# A Nanobody on a Mixed Surface: Greasy Loop, Charged Neighbors

A surface that mixes a greasy loop with charged helix side chains asks two things of a binder at once. The greasy part needs close, nonpolar cover, while each charge needs an opposite partner or a clear path to water. A glycine in the loop adds a third demand: with no side chain of its own, it offers mainly its backbone and a little surface to pack against.

The target here is a DUF1257 domain-containing protein from Cyanophyceae, and the binder is a nanobody. Every structure and every binding outcome described below is computed; none has been measured.

Target sequence: MSHFNTFRSKLTDIAILQDSLRQLGFVVQTDAMVRGSNCQHVRADIVAVLEGGYDMGWSQNEDGSLDLITDLWGMARKHDMSQLLNAINQKYAVYQTLAAVQRPGLQNATVKLVTQS

Starting nanobody: QVQLVESGGGSVQPGESLRLSCQASGRISDLVSVAWYRQAPGKQRELVARITAENLKFYGDSAWGRFTISRDNTRNTVYLQMTSLNVEDTAVYYCNGRLLPPLPYDPFIHYWGRGTQVTVSS

The two are predicted to dock like this:
């Protein structure tokens, strides 16, 4: 009936994922439905709304990891999944690195040197 | 404000090809994606194709297998190559640009061109 699959991803930060998806030009919805085959849908914490009637979703597990939820069969007919996932993972890694250098404690100490008087 | 200007429309016979161009005044390189939409008489506007700044490409059902979107980074121009045109492709084709707003999580800012007419008739 449903072609939805769930994959444990290496992603853990929903805010970084959302920023990454938006920077790649995706419309992002929170607590929304992932569209699949035969008008079926599954709820996810973050949804990248794609063209062609199939979406990608992520839901956060109790351990903080994010599971990718998508109808792989429908997605593969419309999109290059390897290209999409590679682009998302690359952008995420960039933003994760930027967030690490911008940590509030380190950033606060640095900001005192550049804060306006 | 960004202005998007479409060109390359015209009248052709079924089976022929056209290439549409979309160029922005001064800001196309800041857009996270550029898309082509079309609106035929009596129909709602529909997506034809989208390309992101990272060169990810998406196609609407009407374009699948026949149209190719591309981005020329050196010319800051987005093209729609249309092949195997048929009468159902007759429409006004619009260029759309998406810009990230300065505040996080705000909706994208959209820019629309005025459109270019494509007419396919025997």
């Amino acid at each position: 009936m449903s072609h939805f699959n769930t994959f444990r991803s290496k992603l853990t930060d929903i805010a970084i994922l959302q920023d990454s998806l938006r920077q790649l030009g995706f419309v992002v919805q929170t607590d929304a439905m992932v569209r699949g085959s035969n008008c079926q849908h599954v709820r996810a914490d973050i949804v990248a709304v794609l063209e062609g009637g199939y979406d990608m979703g992520w839901s956060q597990n109790e351990d903080g990891s994010l599971d990718l939820i998508t109808d792989l069969w429908g997605m593969a007919r419309k999109h290059d999944m390897s290209q999409l996932l590679n682009a998302i993972n690359q952008k995420y890694a960039v933003y994760q690195t930027l967030a690490a250098v911008q940590r509030p404690g380190l950033q606060n100490a640095t900001v005192k040197l550049v804060t306006q008087s | 404000q960004v202005q998007l200007v479409e060109s390359g429309g015209g009248s052709v016979q079924p089976g022929e090809s056209l290439r549409l161009s979309c160029q922005a005044s001064g800001r196309i390189s800041d857009l996270v994606s550029v898309a082509w939409y079309r609106q035929a008489p009596g129909k709602q506007r529909e997506l034809v194709a989208r390309i992101t700044a990272e060169n990810l490409k998406f196609y609407g059902d009407s374009a699948w297998g026949r149209f190719t979107i591309s981005r020329d980074n050196t010319r800051n121009t987005v093209y729609l190559q249309m092949t195997s045109l048929n009468v159902e492709d007759t429409a006004v084709y619009y260029c759309n640009g998406r810009l990230l707003p300065p505040l996080p999580y705000d909706p994208f800012i959209h820019y629309w061109g005025r459109g270019t007419q494509v007419t396919v008739s025997s």

Residues are numbered sequentially along each chain as shown, not by an antibody scheme.

In the starting model, the target's greasy loop is Gly25, Phe26 and Val27. The nanobody's Phe108, in CDR3, packs on all three, and its Val32, in CDR1, also packs on Gly25. The nanobody's CDR2 covers a neighboring area: Leu56 and Phe58 sit on nonpolar surface, Arg50 forms a salt bridge with the target's Glu51, and Glu54 forms one with the target's Lys91.

## The CDR3 aromatic over the glycine loop

The first design carries the substitution Phe108→Leu. It is a far poorer predicted binder, so the starting nanobody remains the running best. Phe108 packs on the target's Gly25, Phe26 and Val27; with Leu108 the model no longer places this residue with confidence, so no replacement contacts can be read. Leucine is greasy too, which suggests that nonpolar character without an aromatic ring is not enough here.

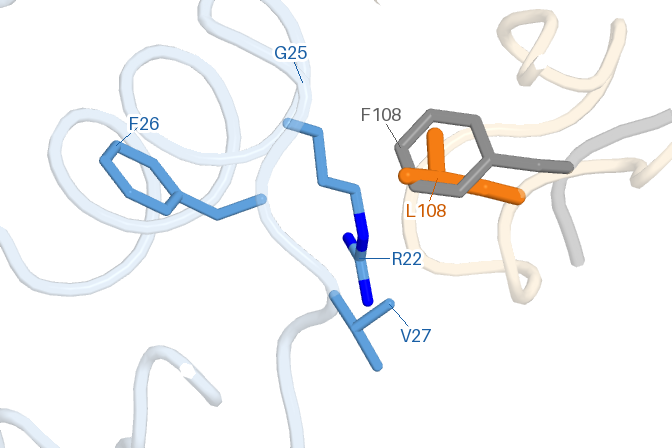
Phe108→Leu, with the old side chain in gray, the new one in orange and the target's Arg22, Gly25, Phe26 and Val27 in blue. Dashes in these pictures mark polar contacts in a single prediction; the description keeps to bonds found in a majority of the models.

The next design makes the substitution Phe108→Gly in the same parent. It underperforms in silico, and the parent is kept. Gly108 has no lasting contact with the target, so the packing on the loop disappears. The nanobody's Arg50 gains a side-chain hydrogen bond to the backbone of the target's Gly25, while its Tyr105 stops packing on the target's Gln18. The likely reason for the drop is the missing side chain, which the new hydrogen bond does not appear to offset.

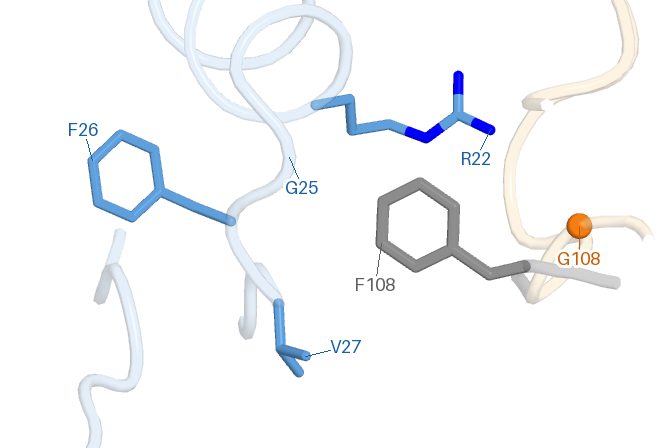
Phe108→Gly beside the target's Arg22, Gly25, Phe26 and Val27.

Phe108→Tyr keeps the ring and adds a hydroxyl. This design comes out behind in the prediction, and the running best stands. Tyr108 still packs on the target's Phe26 and Val27, and its side chain gains hydrogen bonds to the backbone of Arg22 and Phe26, but the packing on Gly25 is gone. One inference is that the added polar group disturbs a fit that suits a purely nonpolar ring.

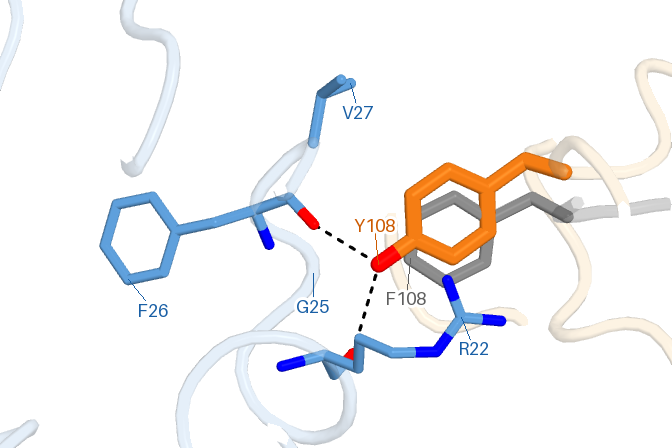
Phe108→Tyr beside the target's Arg22, Gly25, Phe26 and Val27.

## The CDR2 charge and its aromatic neighbor

Attention moves to CDR2 with the substitution Arg50→Lys. Predicted binding is reduced, and Arg50 is retained. The salt bridge with the target's Glu51 survives, and Lys50 packs on that residue as well. Elsewhere, the nanobody's Leu56 no longer packs on the target's Phe26, nor Tyr105 on Gln18. Since the charge is unchanged, the larger, flatter head group of arginine may matter here, though the contacts do not settle it.

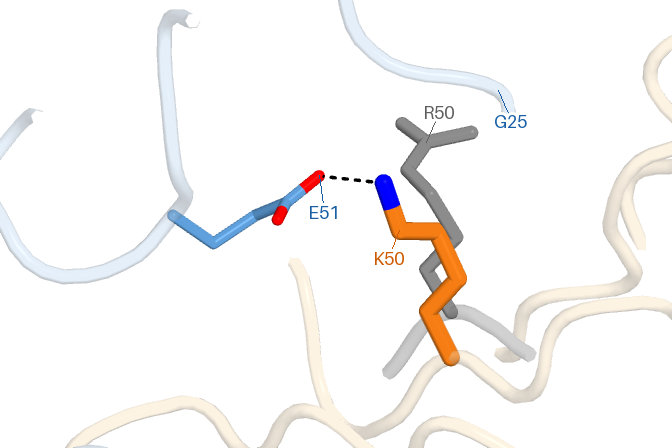
Arg50→Lys beside the target's Gly25 and Glu51.

Phe58→Thr is tried next, also in CDR2. The design falls far behind in the prediction and is set aside. Phe58 packs on the target's Phe26, Glu51, His79 and Leu84; Thr58 keeps only slight contact with Glu51 and His79. Leu56 also loses its packing on Phe26, while the backbone of the nanobody's Asn55 gains a hydrogen bond to the target's Gln83. The probable cause is lost size: threonine is too small to cover what the ring covers.

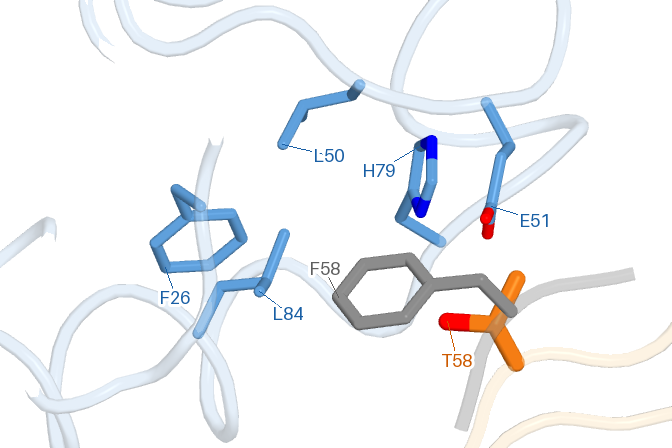
Phe58→Thr beside the target's Phe26, Leu50, Glu51, His79 and Leu84.

## CDR3 again: the loop contact and the residues before it

Back at the glycine loop, the substitution is Phe108→Met, a long and flexible nonpolar side chain. It greatly underperforms in silico, and Phe108 stays. Met108 packs on the target's Arg22 and Gly25 but no longer on Phe26 or Val27. The nanobody's Tyr105 gains a side-chain hydrogen bond to the target's Asp19, and Leu56 loses its packing on Phe26. As with leucine, an aliphatic chain seems a poor stand-in for the aromatic ring.

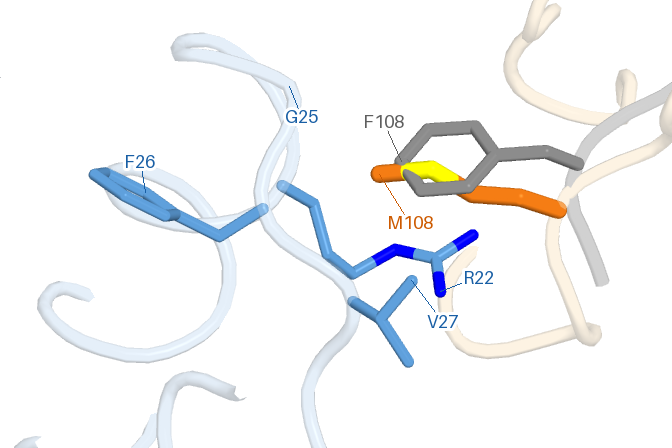
Phe108→Met beside the target's Arg22, Gly25, Phe26 and Val27.

Leu103→Asn changes a CDR3 residue from greasy to polar. Predicted binding is essentially unchanged, and the running best is not replaced. Neither Leu103 nor Asn103 holds a steady contact with the target, which plausibly explains the tolerance. The backbone of the neighboring Pro104 gains a hydrogen bond to the target's Arg22, with no visible benefit to the ranking.

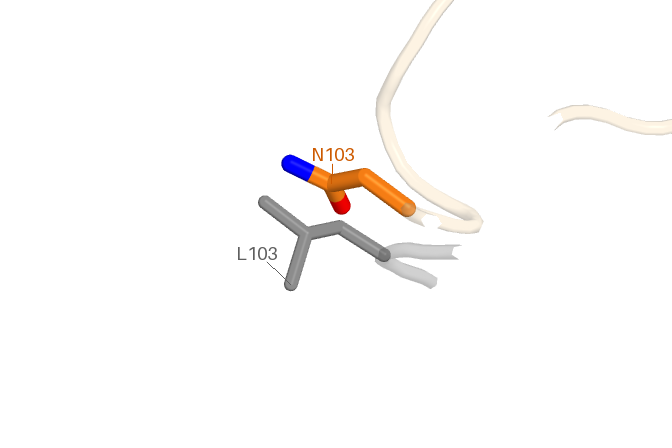
Leu103→Asn, with no target residue close enough to be drawn.

Asp106→Arg reverses a charge near the target's own Arg22. The design performs about on par with its parent, which is kept. Before and after, the contact is the same: a hydrogen bond from the backbone of residue 106 to Arg22. Because the backbone makes this contact, the identity of the side chain may count for little.

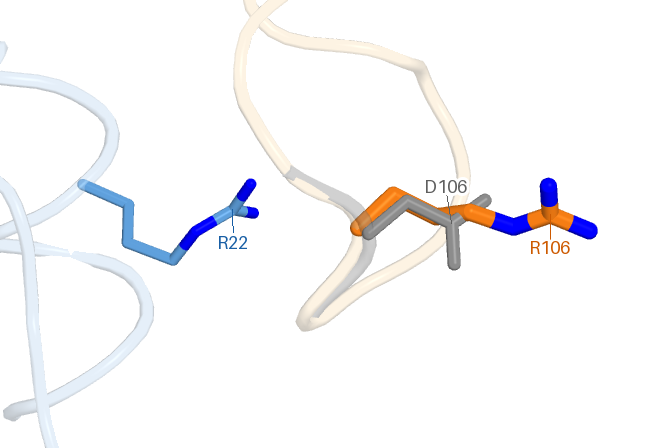
Asp106→Arg beside the target's Arg22.

## The CDR2 aromatic, revisited

At position 58, the substitution Phe58→Asp puts an acid where the ring was. It is a far poorer predicted binder, and Phe58 remains. The model gives no dependable placement for Asp58, so its contacts cannot be compared with the packing of Phe58 on the target's Phe26, Glu51, His79 and Leu84. A negative charge close to the acidic Glu51, in place of a nonpolar ring, is a reasonable explanation.

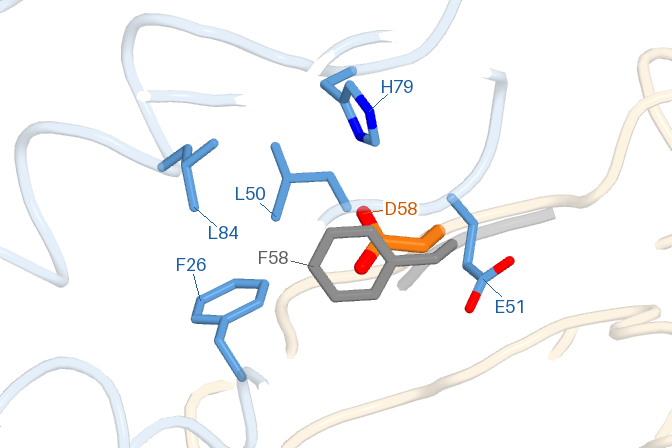
Phe58→Asp beside the target's Phe26, Leu50, Glu51, His79 and Leu84.

Phe58→Trp offers a larger aromatic instead. This design also underperforms in silico, by a clear margin but not an extreme one, and is not carried forward. Trp58 packs on the target's Phe26, Leu50 and His79 and forms a side-chain hydrogen bond to Glu51, but the packing on Leu84 is lost. The bulkier ring system may simply fit this spot less well than phenylalanine.

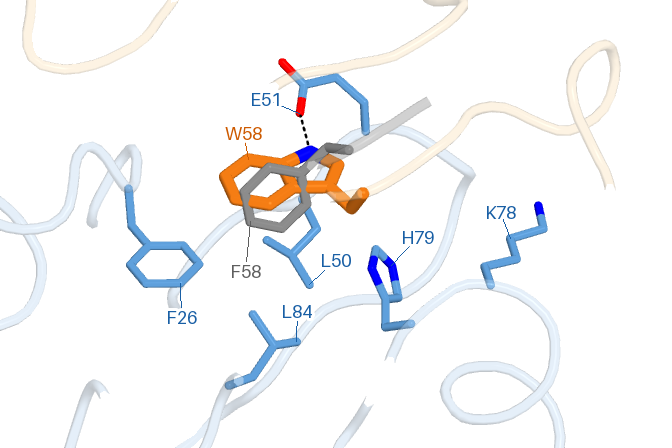
Phe58→Trp beside the target's Phe26, Leu50, Glu51, Lys78, His79 and Leu84.

## The edge and base of CDR3

Tyr105→Leu replaces an aromatic at the edge of the CDR3 contact. Predicted binding is about the same, and the parent is kept. Tyr105 packs on the target's Gln18, whereas Leu105 only grazes it; Leu56 also gives up its packing on Phe26. The small effect suggests that this edge contact contributes little.

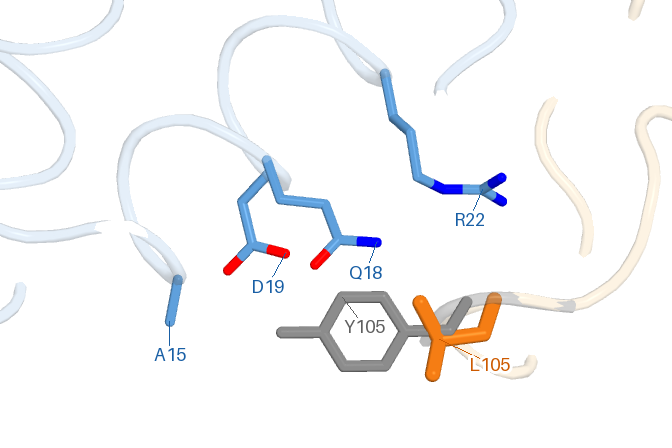
Tyr105→Leu beside the target's Ala15, Gln18, Asp19 and Arg22.

Arg98→Lys swaps one basic residue for another, near the start of CDR3. The design comes out ahead in the prediction and becomes the running best. Lys98 keeps the side-chain hydrogen bond to the backbone of the target's Gly25 that Arg98 made. The backbone of Asn55 gains a hydrogen bond to Gln83, while Leu56 loses its packing on Phe26 and Tyr105 its packing on Gln18. This mixed exchange does not explain the gain.

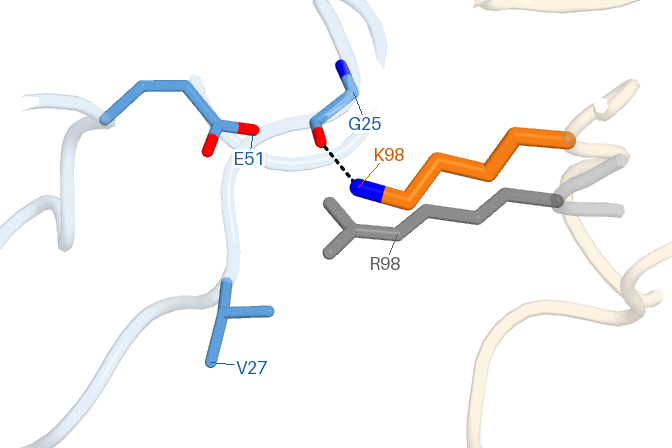
Arg98→Lys beside the target's Gly25, Val27 and Glu51.

From this new parent, Tyr105→Ile returns to the edge of CDR3. The prediction shows no real difference, and the running best holds. Tyr105 now makes only slight contact with the target's Arg22, and Ile105 has no steady contact at all. With so little to lose, a neutral result is unsurprising.

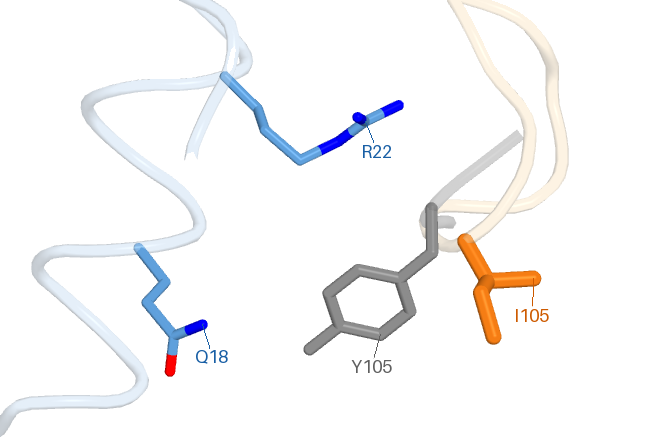
Tyr105→Ile beside the target's Gln18 and Arg22.

## The CDR1 contact

Val32→Gly strips the side chain from the CDR1 residue that packs on the target's Gly25. The design falls far behind in silico, and Val32 is retained. Gly32 has no steady contact with the target. The nanobody's Arg50 gains packing on Glu51 and Leu100 on Gly25, but Phe58 loses its packing on Glu51 and Leu100 its packing on Arg22. The lost nonpolar side chain is the likeliest cause; the added flexibility of glycine could also contribute.

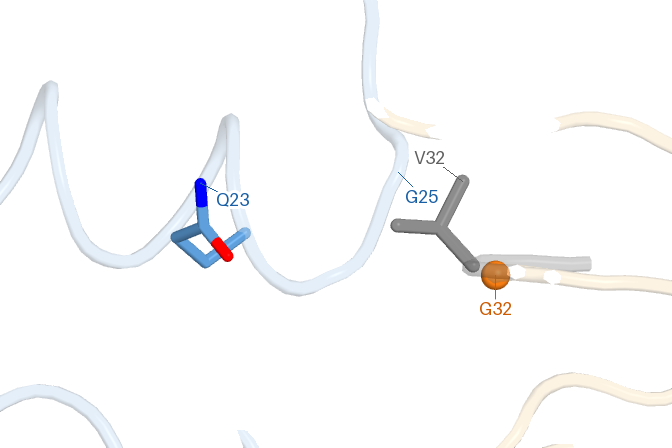
Val32→Gly beside the target's Gln23 and Gly25.

## The center of CDR2

Thr52→Trp puts a large aromatic in the middle of CDR2. It outperforms its parent in silico and becomes the running best. Thr52 only skims the target's Leu24; Trp52 makes a side-chain hydrogen bond to the backbone of Leu24 and packs on Phe26. Arg50 gains packing on Glu51, Phe58 gains packing on Gly52, and the backbone of Leu103 gains a hydrogen bond to Arg22. In return, Asn55 loses its backbone hydrogen bond to Gln83, and Phe58 its packing on Phe26. A plausible reason is that tryptophan brings both broad nonpolar surface and a polar group to a spot that threonine left little used.

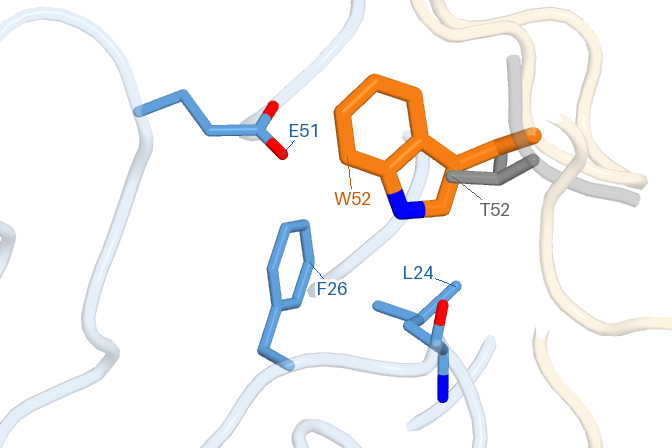
Thr52→Trp beside the target's Leu24, Phe26 and Glu51.

Arg50→Lys is now tested again, with Trp52 in place. It is once more a poorer predicted binder, and Arg50 stays. Lys50 keeps both the packing and the salt bridge with the target's Glu51. The losses lie elsewhere: Trp52 no longer packs on Phe26, and Glu54 loses both its packing on Leu24 and its salt bridge with Lys91. Arginine may help hold its CDR2 neighbors in place, an inference drawn from those losses.

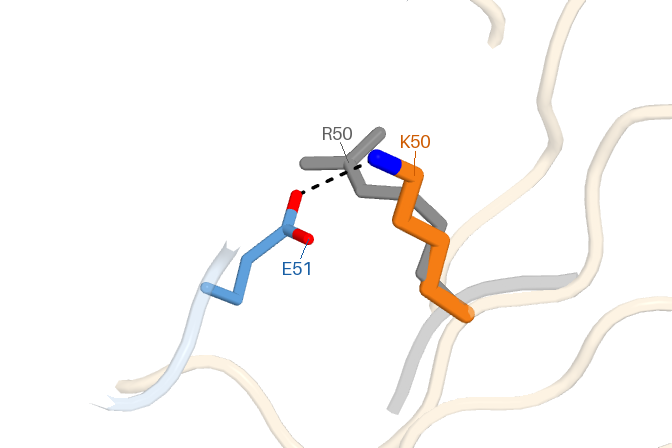
Arg50→Lys, with Trp52 present, beside the target's Glu51.

Asn55→His, also in CDR2, comes next. Predicted binding is greatly reduced, and the design is not carried forward. His55 packs on the target's Gln83, which Asn55 merely brushes, while the backbone of Leu103 loses its hydrogen bond to Arg22. More local contact thus accompanies a much worse outcome, and the contacts do not account for it.

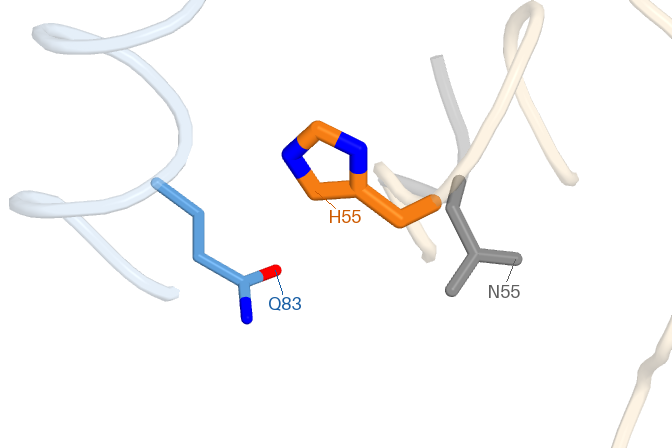
Asn55→His beside the target's Gln83.

## The assembled interface

The overall best design carries two substitutions, Arg98→Lys and Thr52→Trp, and is a far better predicted binder than the starting nanobody.

Final nanobody: QVQLVESGGGSVQPGESLRLSCQASGRISDLVSVAWYRQAPGKQRELVARIWAENLKFYGDSAWGRFTISRDNTRNTVYLQMTSLNVEDTAVYYCNGKLLPPLPYDPFIHYWGRGTQVTVSS

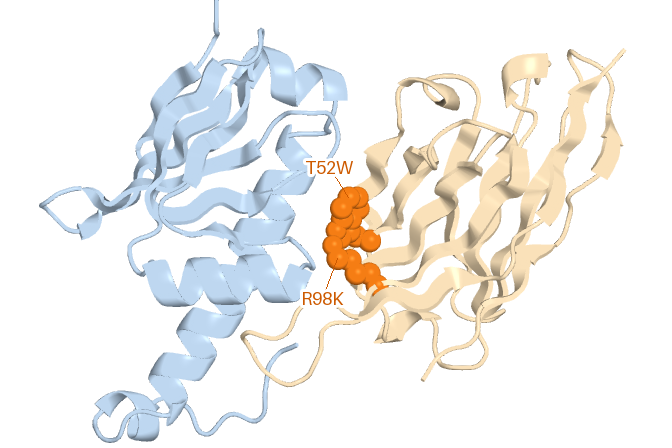
The whole final complex, with the target in pale blue, the nanobody in pale orange and the side chains that differ from the start as orange spheres.

## What this target wants from a binder

For the target's Gly25–Phe26–Val27 loop, the predictions favor phenylalanine at nanobody position 108. Leucine, methionine, glycine and tyrosine all fare worse, so neither grease alone nor a ring with a hydroxyl suffices. Valine at position 32 supports the same loop, and removing its side chain is costly.

In CDR2, the predictions favor phenylalanine at position 58: threonine is too small, aspartate brings an unwelcome charge, and tryptophan does not improve on it. Arginine at position 50 beats lysine in both backgrounds tested, even though both pair with the target's Glu51. Tryptophan at position 52 is favored over threonine, reaching both the Leu24 backbone and Phe26. Asparagine at position 55 is best left alone, at least in preference to histidine.

Lysine at position 98 is favored over arginine, for reasons the contacts leave open. Positions 103, 105 and 106 tolerate the changes tried, so they offer room for adjustment rather than clear gains. Glu54 and Asp61 pair with the target's Lys91 and Lys78, and Leu56 and Leu100 add packing; these were never substituted, so keeping them is prudent but untested.

The predictions also caution against counting contacts. Tyr108 and His55 each gain interactions yet rank lower, while Lys98 ranks higher after a mixed exchange. What they favor is a well-fitted nonpolar ring at the loop, a basic residue opposite Glu51, and no acid at position 58.